User: The target is a putative pre-16S rRNA nuclease from Gammaproteobacteria.

Target sequence: MNNYFLLGIDYGQKKSGLAIGQSITKSCRPLKIIYNNLLDEIEATVLEWDIKIIIIGYPEYKKEGKIQKKIKLLSEEIKTRINNQIKIILHNEALTSEMAKSKFKEMRNKGLTKKKLSDYDDISASIILQSWVNENIID

Starting minibinder sequence: SRELRARRRLLRDTIEEDEAQMASLREQAPEARRAGASGETLDRLEQRFDFYAENVVLLKELLERVERRLRAQ

The predicted pose of the binder on its target:
């Protein structure tokens, strides 16, 4: 198994979360919350870390809705603008706000973050990325 | 085994690579500050350094486990 970096994205219409991971350690951590110019920030991150794989959280509802269409559009925009050959995976993660809140509270109790509860999008991105890495990167 | 020795080599190489990145970032930070880099730019350099530093800790733990298993063979 080779060493490479991964980017996790928790897409939202008002704000999105980014997370970074390393394949050989399987370690994922929150990177930042993006309020504006999401595609620019993704491009900068991909170039800075030489990202090989992007994992975008994909909520699975009964029917495909507006958010899922925007996520698919984002995937195409990344390929067009940054690298047509970059690997983008839509990861079906049943992430609830309660799961993200629980992880956030755990991190605060251990002193791992001082962020307010309302600012957890990058933590959510790291949970999404960690889930994919644990399931798909085999030792 | 052959696989354990290959993993040991990969872990050692990755530690060396990540430590080289940390050294490079340590040199970049004062250069960027002298060039008038924004606080955001300096924060990104620190964030990258911290990420590699934490990974090196994890890599060394993984390497110790592999080395222990190799001694048991």
């Amino acid at each position: 198994m080779n060493n490479y970096f991964l980017l996790g994205i928790d897409y939202g219409q008002k704000k999105s979360g980014l997370a970074i991971g390393q394949s050989i350690t399987k370690s994922c951590r929150p990177l930042k919350i993006i309020y504006n110019n999401l595609l620019d920030e993704i491009e900068a991150t991909v170039l800075e870390w030489d990202i090989k794989i992007i994992i975008i959280g994909y909520p699975e509802y009964k029917k495909e809705g507006k958010i899922q269409k925007k996520i698919k559009l984002l995937s195409e925009e990344i390929k067009t603008r940054i690298n047509n050959q970059i690997k983008i995976i839509l990861h079906n993660e049943a992430l609830t706000s309660e799961m993200a809140k629980s992880k956030f509270k755990e991190m605060r109790n251990k002193g791992l973050t001082k962020k307010k509860l309302s600012d957890y999008d990058d933590i959510s991105a790291s949970i999404i990325l960690q889930s994919w890495v644990n399931e798909n990167i085999i030792d | 085994s052959r696989e354990l020795r290959a993993r040991r080599r990969l872990l050692r190489d990755t530690i060396e690579e990540d430590e080289a990145q940390m050294a490079s970032l340590r040199e970049q930070a004062p250069e960027a500050r002298r060039a008038g880099a924004s606080g955001e730019t300096l924060d990104r350099l620190e964030q990258r350094f911290d990420f590699y530093a934490e990974n090196v800790v994890l890599l060394k733990e993984l390497l110790e486990r592999v080395e222990r298993r190799l001694r048991a063979q």

Reply: All structures here are predicted, and every binding outcome is computed from them rather than measured.

User: The first variant is Glu17Gln, in the binder's first helix, where the glutamate only grazes the target's Asn3. What happens?

Reply: Predicted binding is about the same, so the starting design remains the current lead. Glutamine also just brushes Asn3, which suggests that the charge at this peripheral position matters little.

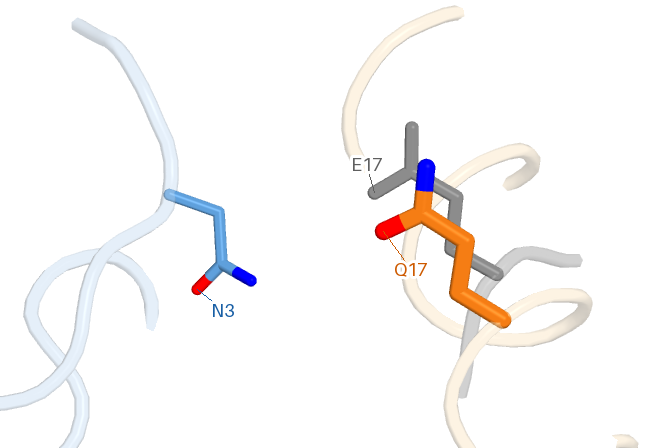
Glu17Gln beside the target's Asn3, with the old side chain in gray, the new one in orange and target residues in blue. Throughout, dashed lines are the polar contacts of just the one model drawn; only those that persist from model to model count as bonds in the text.

User: What about Glu40Gln with Leu58Pro, both in the second helix? Glu40 sits near a like charge, the target's Glu41, and Leu58 rests on the target's Thr25.

Reply: The pair is expected to hurt and is dropped. The binder can no longer be placed reliably on the target. Proline may disrupt the helix and outweigh any relief of charge repulsion, but the two effects cannot be separated.

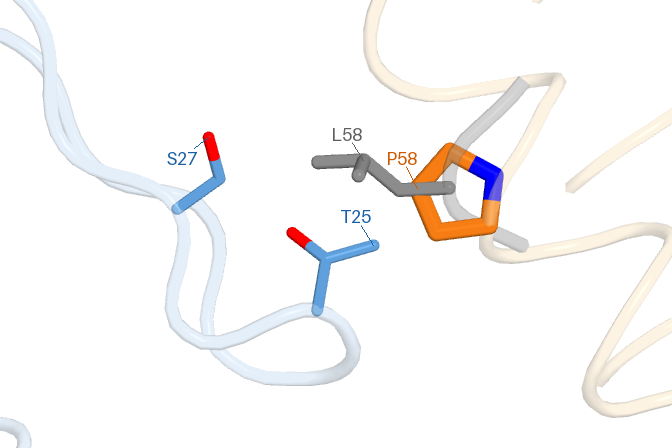
Leu58Pro with the target's Thr25 and Ser27.

User: Further along that helix, Leu62 makes only faint contact with the target's Ile24. How does Leu62Met fare?

Reply: The modelled interface improves, and this variant becomes the current lead. Met62 lies against the target's Ile24 and Thr25, although the binder's Phe51 loses contact with the target's Gln22. The longer, flexible nonpolar side chain probably reaches a surface that leucine falls short of.

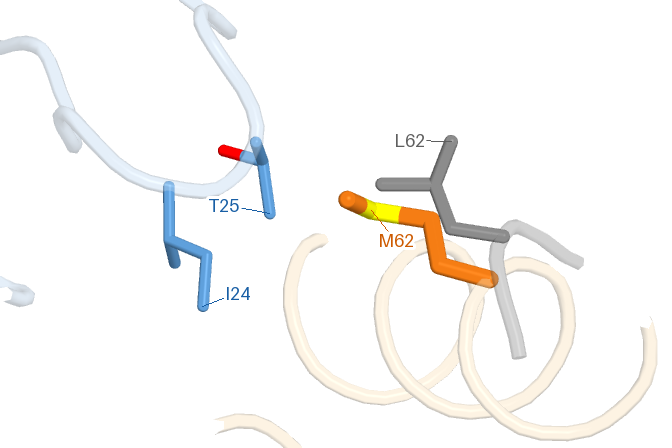
Leu62Met with the target's Ile24 and Thr25.

User: Next come Arg48Tyr and Asp50Tyr in the second helix. Arg48 leans on the target's Glu48 and Trp49, forming a salt bridge with that glutamate, while Asp50 skims the target's Arg29.

Reply: Computed binding goes down sharply, so neither is kept. Tyr48 contacts the target's Leu31, Glu48 and Trp49, with a hydrogen bond replacing the salt bridge, and Tyr50 makes a backbone hydrogen bond to Arg29. Losing the charge pair may cost more than these contacts return, though either tyrosine could be responsible.

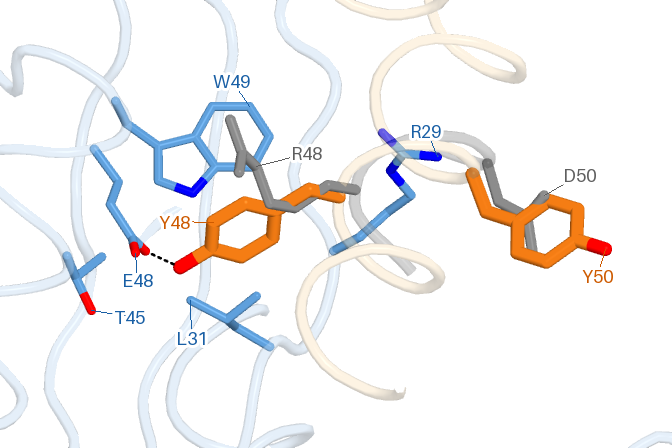
Arg48Tyr and Asp50Tyr with the target's Arg29, Leu31, Glu48 and Trp49.

User: What does Glu17Gln do now that Met62 is present? Glu17 still hardly reaches the target's Asn3.

Reply: The modelled interface is essentially unchanged, and the current lead keeps Glu17. Glutamine makes the same marginal contact, again suggesting that little depends on this charge.

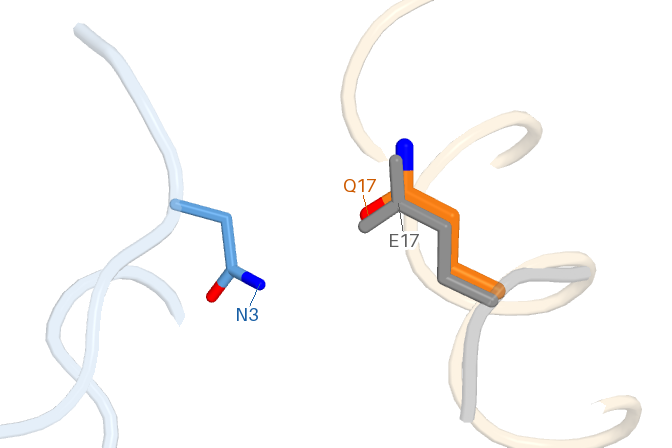
Glu17Gln with the target's Asn3.

User: Leu11, in the binder's first helix, sits against the target's Ile24. What follows from Leu11Ala?

Reply: Predicted binding is weaker, so Leu11 stays. Alanine scarcely reaches Ile24, and the binder's Met62 loses the target's Thr25, while the binder's Leu10 picks up the target's Met1 and Asn2. A methyl group probably covers the hydrophobic Ile24 less well than leucine does.

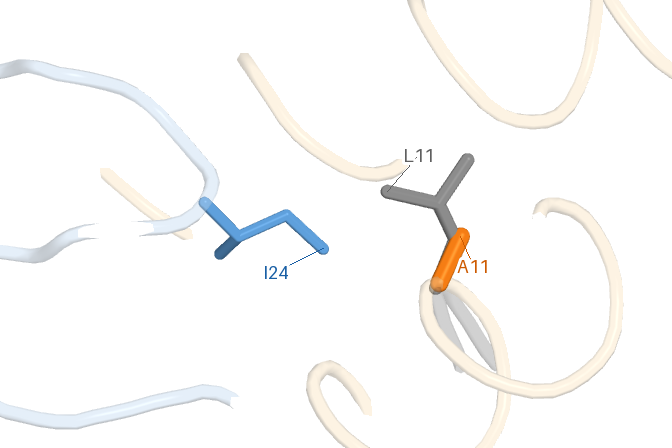
Leu11Ala with the target's Ile24.

User: And Arg48Tyr together with Met62Glu? Arg48 pairs with the target's Glu48 and touches its Trp49, while Met62 covers its Ile24 and Thr25.

Reply: This combination is computed to be strongly unfavorable and is discarded. No dependable bound arrangement emerges, so there are no new contacts to read. Removing a salt bridge and putting a charge beside a nonpolar patch are both plausible causes.

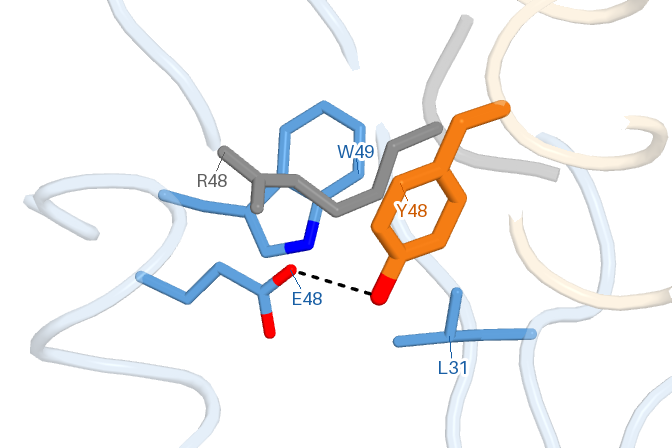
Arg48Tyr with the target's Leu31, Glu48 and Trp49.

User: Asp18, in the binder's first helix, forms a hydrogen bond with the target's Gln22. What does Asp18Pro do?

Reply: Computed binding goes up greatly, and the current lead now carries Pro18 and Met62. Proline itself makes no consistent contact with the target. The binder's Phe51 regains Gln22, and its Asn55 trades a hydrogen bond with Gln22 for one with the target's Thr25, also settling against that residue. The binder's Leu10 and Thr14 lose contact with the target's Ile24 and Asn3, respectively.

Proline usually destabilizes helices, and the contacts do not fully explain this result. Removing the aspartate or reshaping the first helix may let the second helix seat better.

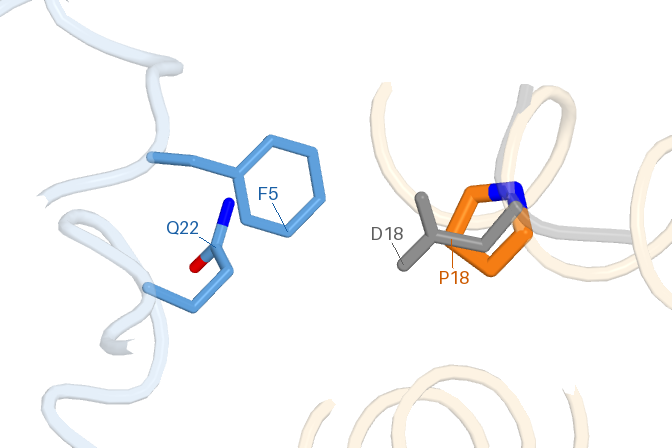
Asp18Pro with the target's Phe5 and Gln22.

User: How about Leu59Lys? This second-helix leucine lies on the target's Ile24 and Thr25.

Reply: The modelled interface deteriorates badly, and Leu59 is retained. Lysine leaves that patch and touches the target's Met1. Some contacts appear elsewhere, but the binder's Gln47 loses its hold on the target's Leu31, and the binder's Arg48 loses its salt bridge. A charge is probably hard to bury here, and accommodating it seems to shift the wider interface.

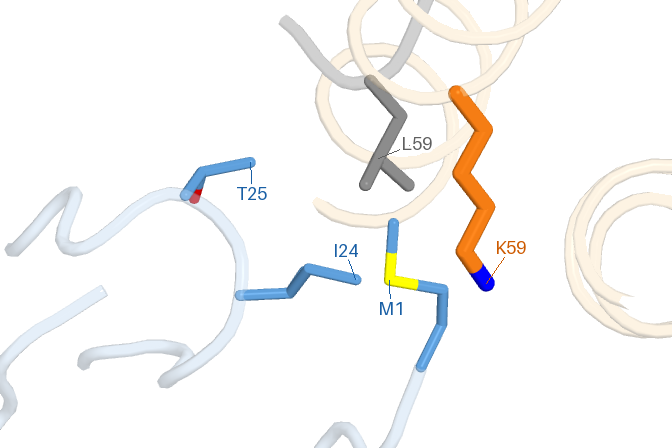
Leu59Lys with the target's Met1, Ile24 and Thr25.

User: One helical turn away, Asn55 touches the target's Gln22 and Thr25 and hydrogen bonds to its Thr25 and Ser27. What happens with Asn55Glu?

Reply: Predicted binding is much weaker, so the current lead stands. Glutamate keeps those interactions and even adds a salt bridge to the target's Arg29. However, the binder's Phe51 loses the target's Gly21 and Gln22, and its Gln47 no longer nestles against the target's Leu31. The longer, charged side chain may displace its neighbors and pay more to shed water than the salt bridge returns.

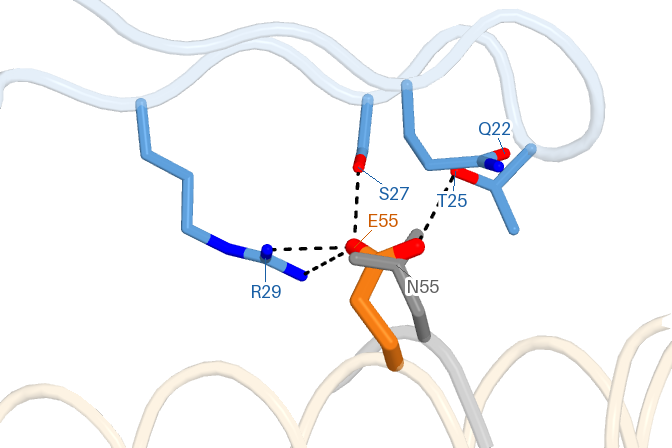
Asn55Glu with the target's Gln22, Thr25, Ser27 and Arg29.

User: Consider Asp50Thr with Phe51Trp. Asp50 brushes the target's Arg29, while Phe51, beside it in the second helix, sits among the target's Phe5, Ile20, Gly21, Gln22, Ser27, Arg29 and Trp49.

Reply: These substitutions are expected to hurt severely and are not carried forward. The prediction gives no trustworthy placement for the binder. Tryptophan may not fit a pocket that suits phenylalanine, though threonine, a relatively poor helix former, could contribute.

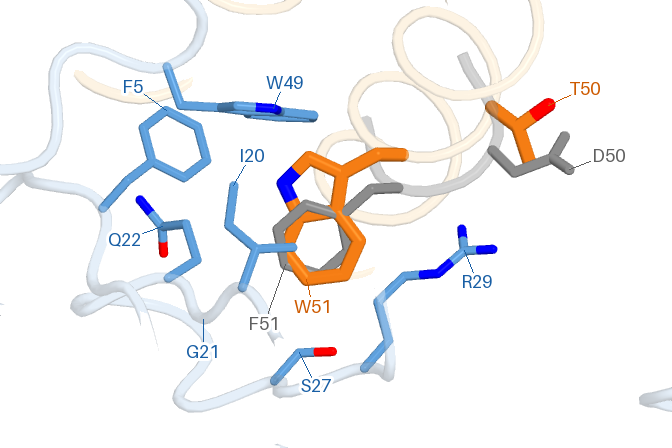
Phe51Trp and Asp50Thr with target residues including Phe5, Ile20, Arg29 and Trp49.

User: Met62 rests on the target's Ile24 and Thr25. What is the effect of Met62Gln?

Reply: Computed binding goes down, and methionine stays. Glutamine only grazes both residues, although the binder's Leu10 regains Ile24. Since glutamine is similar in length to methionine but polar, this position seems to need nonpolar character as well as reach.

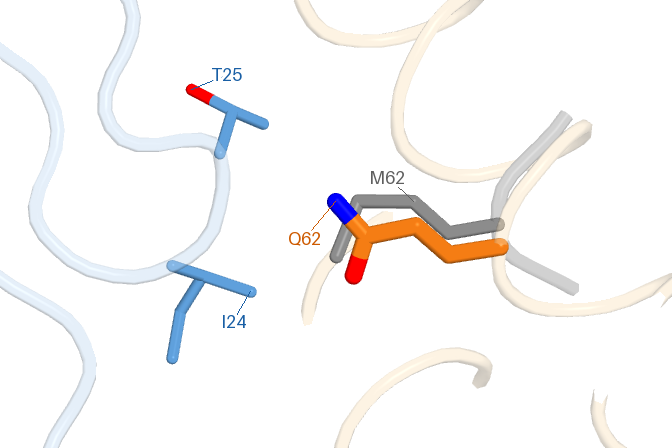
Met62Gln with the target's Ile24 and Thr25.

User: What about Arg48Met with Phe51Val? Arg48 has its salt bridge to the target's Glu48, and Phe51 fills the pocket that includes the target's Phe5, Ile20 and Trp49.

Reply: The variant is computed to be highly unfavorable and is set aside. Met48 still touches the target's Glu48 and Trp49 but cannot form a salt bridge. Val51 reaches only the target's Arg29 and Trp49, and the binder's Asn55 loses its hydrogen bond to the target's Ser27. An underfilled pocket and the missing charge could both matter.

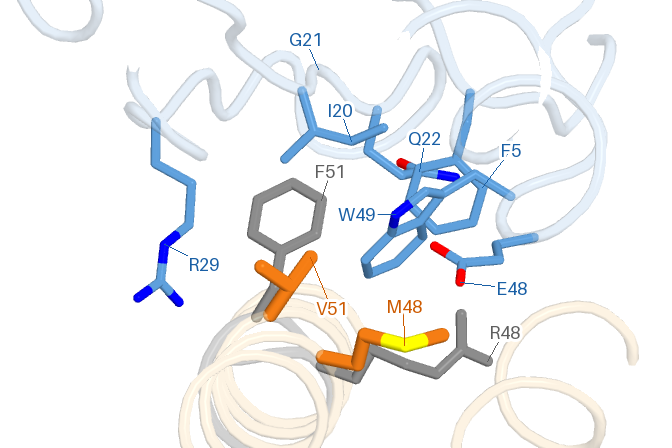
Phe51Val and Arg48Met with target residues including Phe5, Arg29, Glu48 and Trp49.

User: Glu61, in the binder's second helix, has no persistent contact with the target. How does Glu61Gln fare?

Reply: Predicted binding holds about level, and the substitution is not adopted. Glutamine likewise stays clear of the target, which probably explains the indifference. The binder's Leu10 picks up the target's Ile24 without evident benefit.

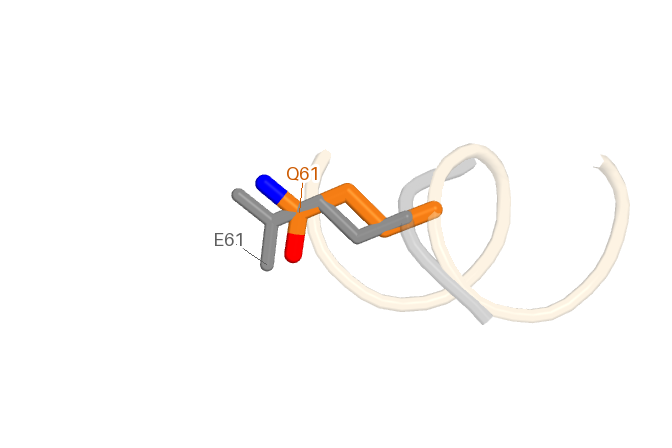
Glu61Gln, with no target residue near enough to be drawn.

User: Suppose Arg48Lys is paired with Phe51Leu. Arg48 engages the target's Glu48 and Trp49, and Phe51 occupies the pocket beside that tryptophan.

Reply: The modelled interface deteriorates greatly, leaving the current lead in place. Lys48 touches Trp49 but makes no salt bridge despite its charge. Leu51 keeps the target's Phe5, Ile20, Arg29 and Trp49 but misses its Gly21, Gln22 and Ser27, and the binder's Asn55 loses some of its grip. Arginine's reach and phenylalanine's flat ring may both be important, though neither substitution is tested alone.

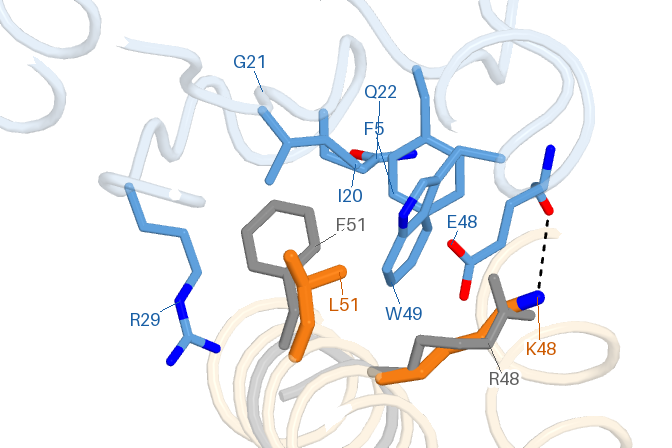
Phe51Leu and Arg48Lys with target residues including Phe5, Ile20, Glu48 and Trp49.

User: What do Thr14Ser and Met22Val do in the first helix? Thr14 leans on the target's Ile24, and Met22 has no regular target contact.

Reply: Predicted binding is stronger, and both join the current lead. Ser14 hydrogen bonds to the target's Asn3, while Val22 stays off the interface. The binder's Leu10 now meets the target's Asn2 and Ile24, and the hydrogen bond to the target's Ser27 passes from the binder's Asn55 to its Glu54. The first helix may sit better against the target's N-terminus, but neither substitution can be credited alone.

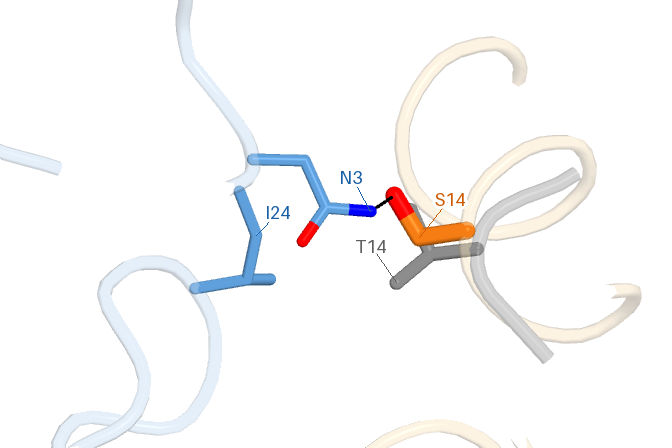
Thr14Ser with the target's Asn3 and Ile24.

User: Which design is best overall, and what does this target want from a binder?

Reply: The best carries Thr14Ser, Asp18Pro, Met22Val and Leu62Met. Its interface is modelled with confidence, and its predicted binding is far stronger than that of the starting design.

Final sequence: SRELRARRRLLRDSIEEPEAQVASLREQAPEARRAGASGETLDRLEQRFDFYAENVVLLKEMLERVERRLRAQ

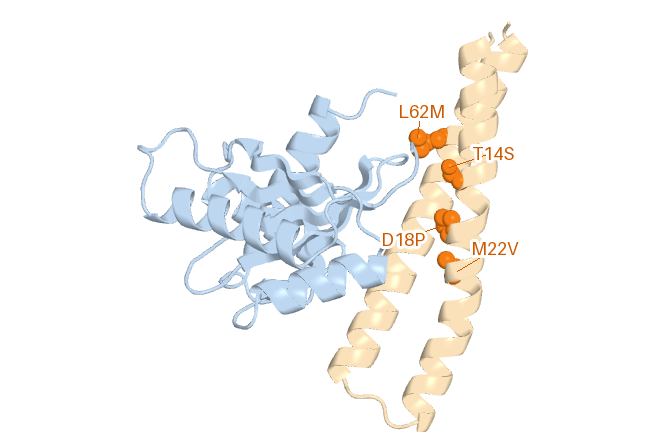
The whole final complex, with the target in pale blue, the binder in pale orange and side chains that differ from the start as orange spheres.

The predictions favor an interface carried mainly by the binder's second helix. Phe51 fills the pocket around the target's Phe5, Ile20 and Trp49, with the binder's aromatic Tyr52 alongside. The binder's Arg44 and Arg48 pair with the target's Glu48, its Gln47 bonds to the backbone of the target's Leu31, and its Glu54 pairs with the target's Arg29. At binder position 55, neutral asparagine is preferred to glutamate.

Around the target's Ile24 and Thr25, they favor nonpolar side chains with enough reach: the binder's Leu10, Leu58, Leu59 and Met62, and, in an earlier lead, leucine over alanine at 11. In the first helix, Pro18 is expected to help, as is Ser14 together with Val22.

They argue against lysine at binder position 59, glutamate at 55 and polar residues at 62. Replacing Arg48 or Phe51, or placing proline at 58, also looks risky, although that evidence comes only from paired substitutions.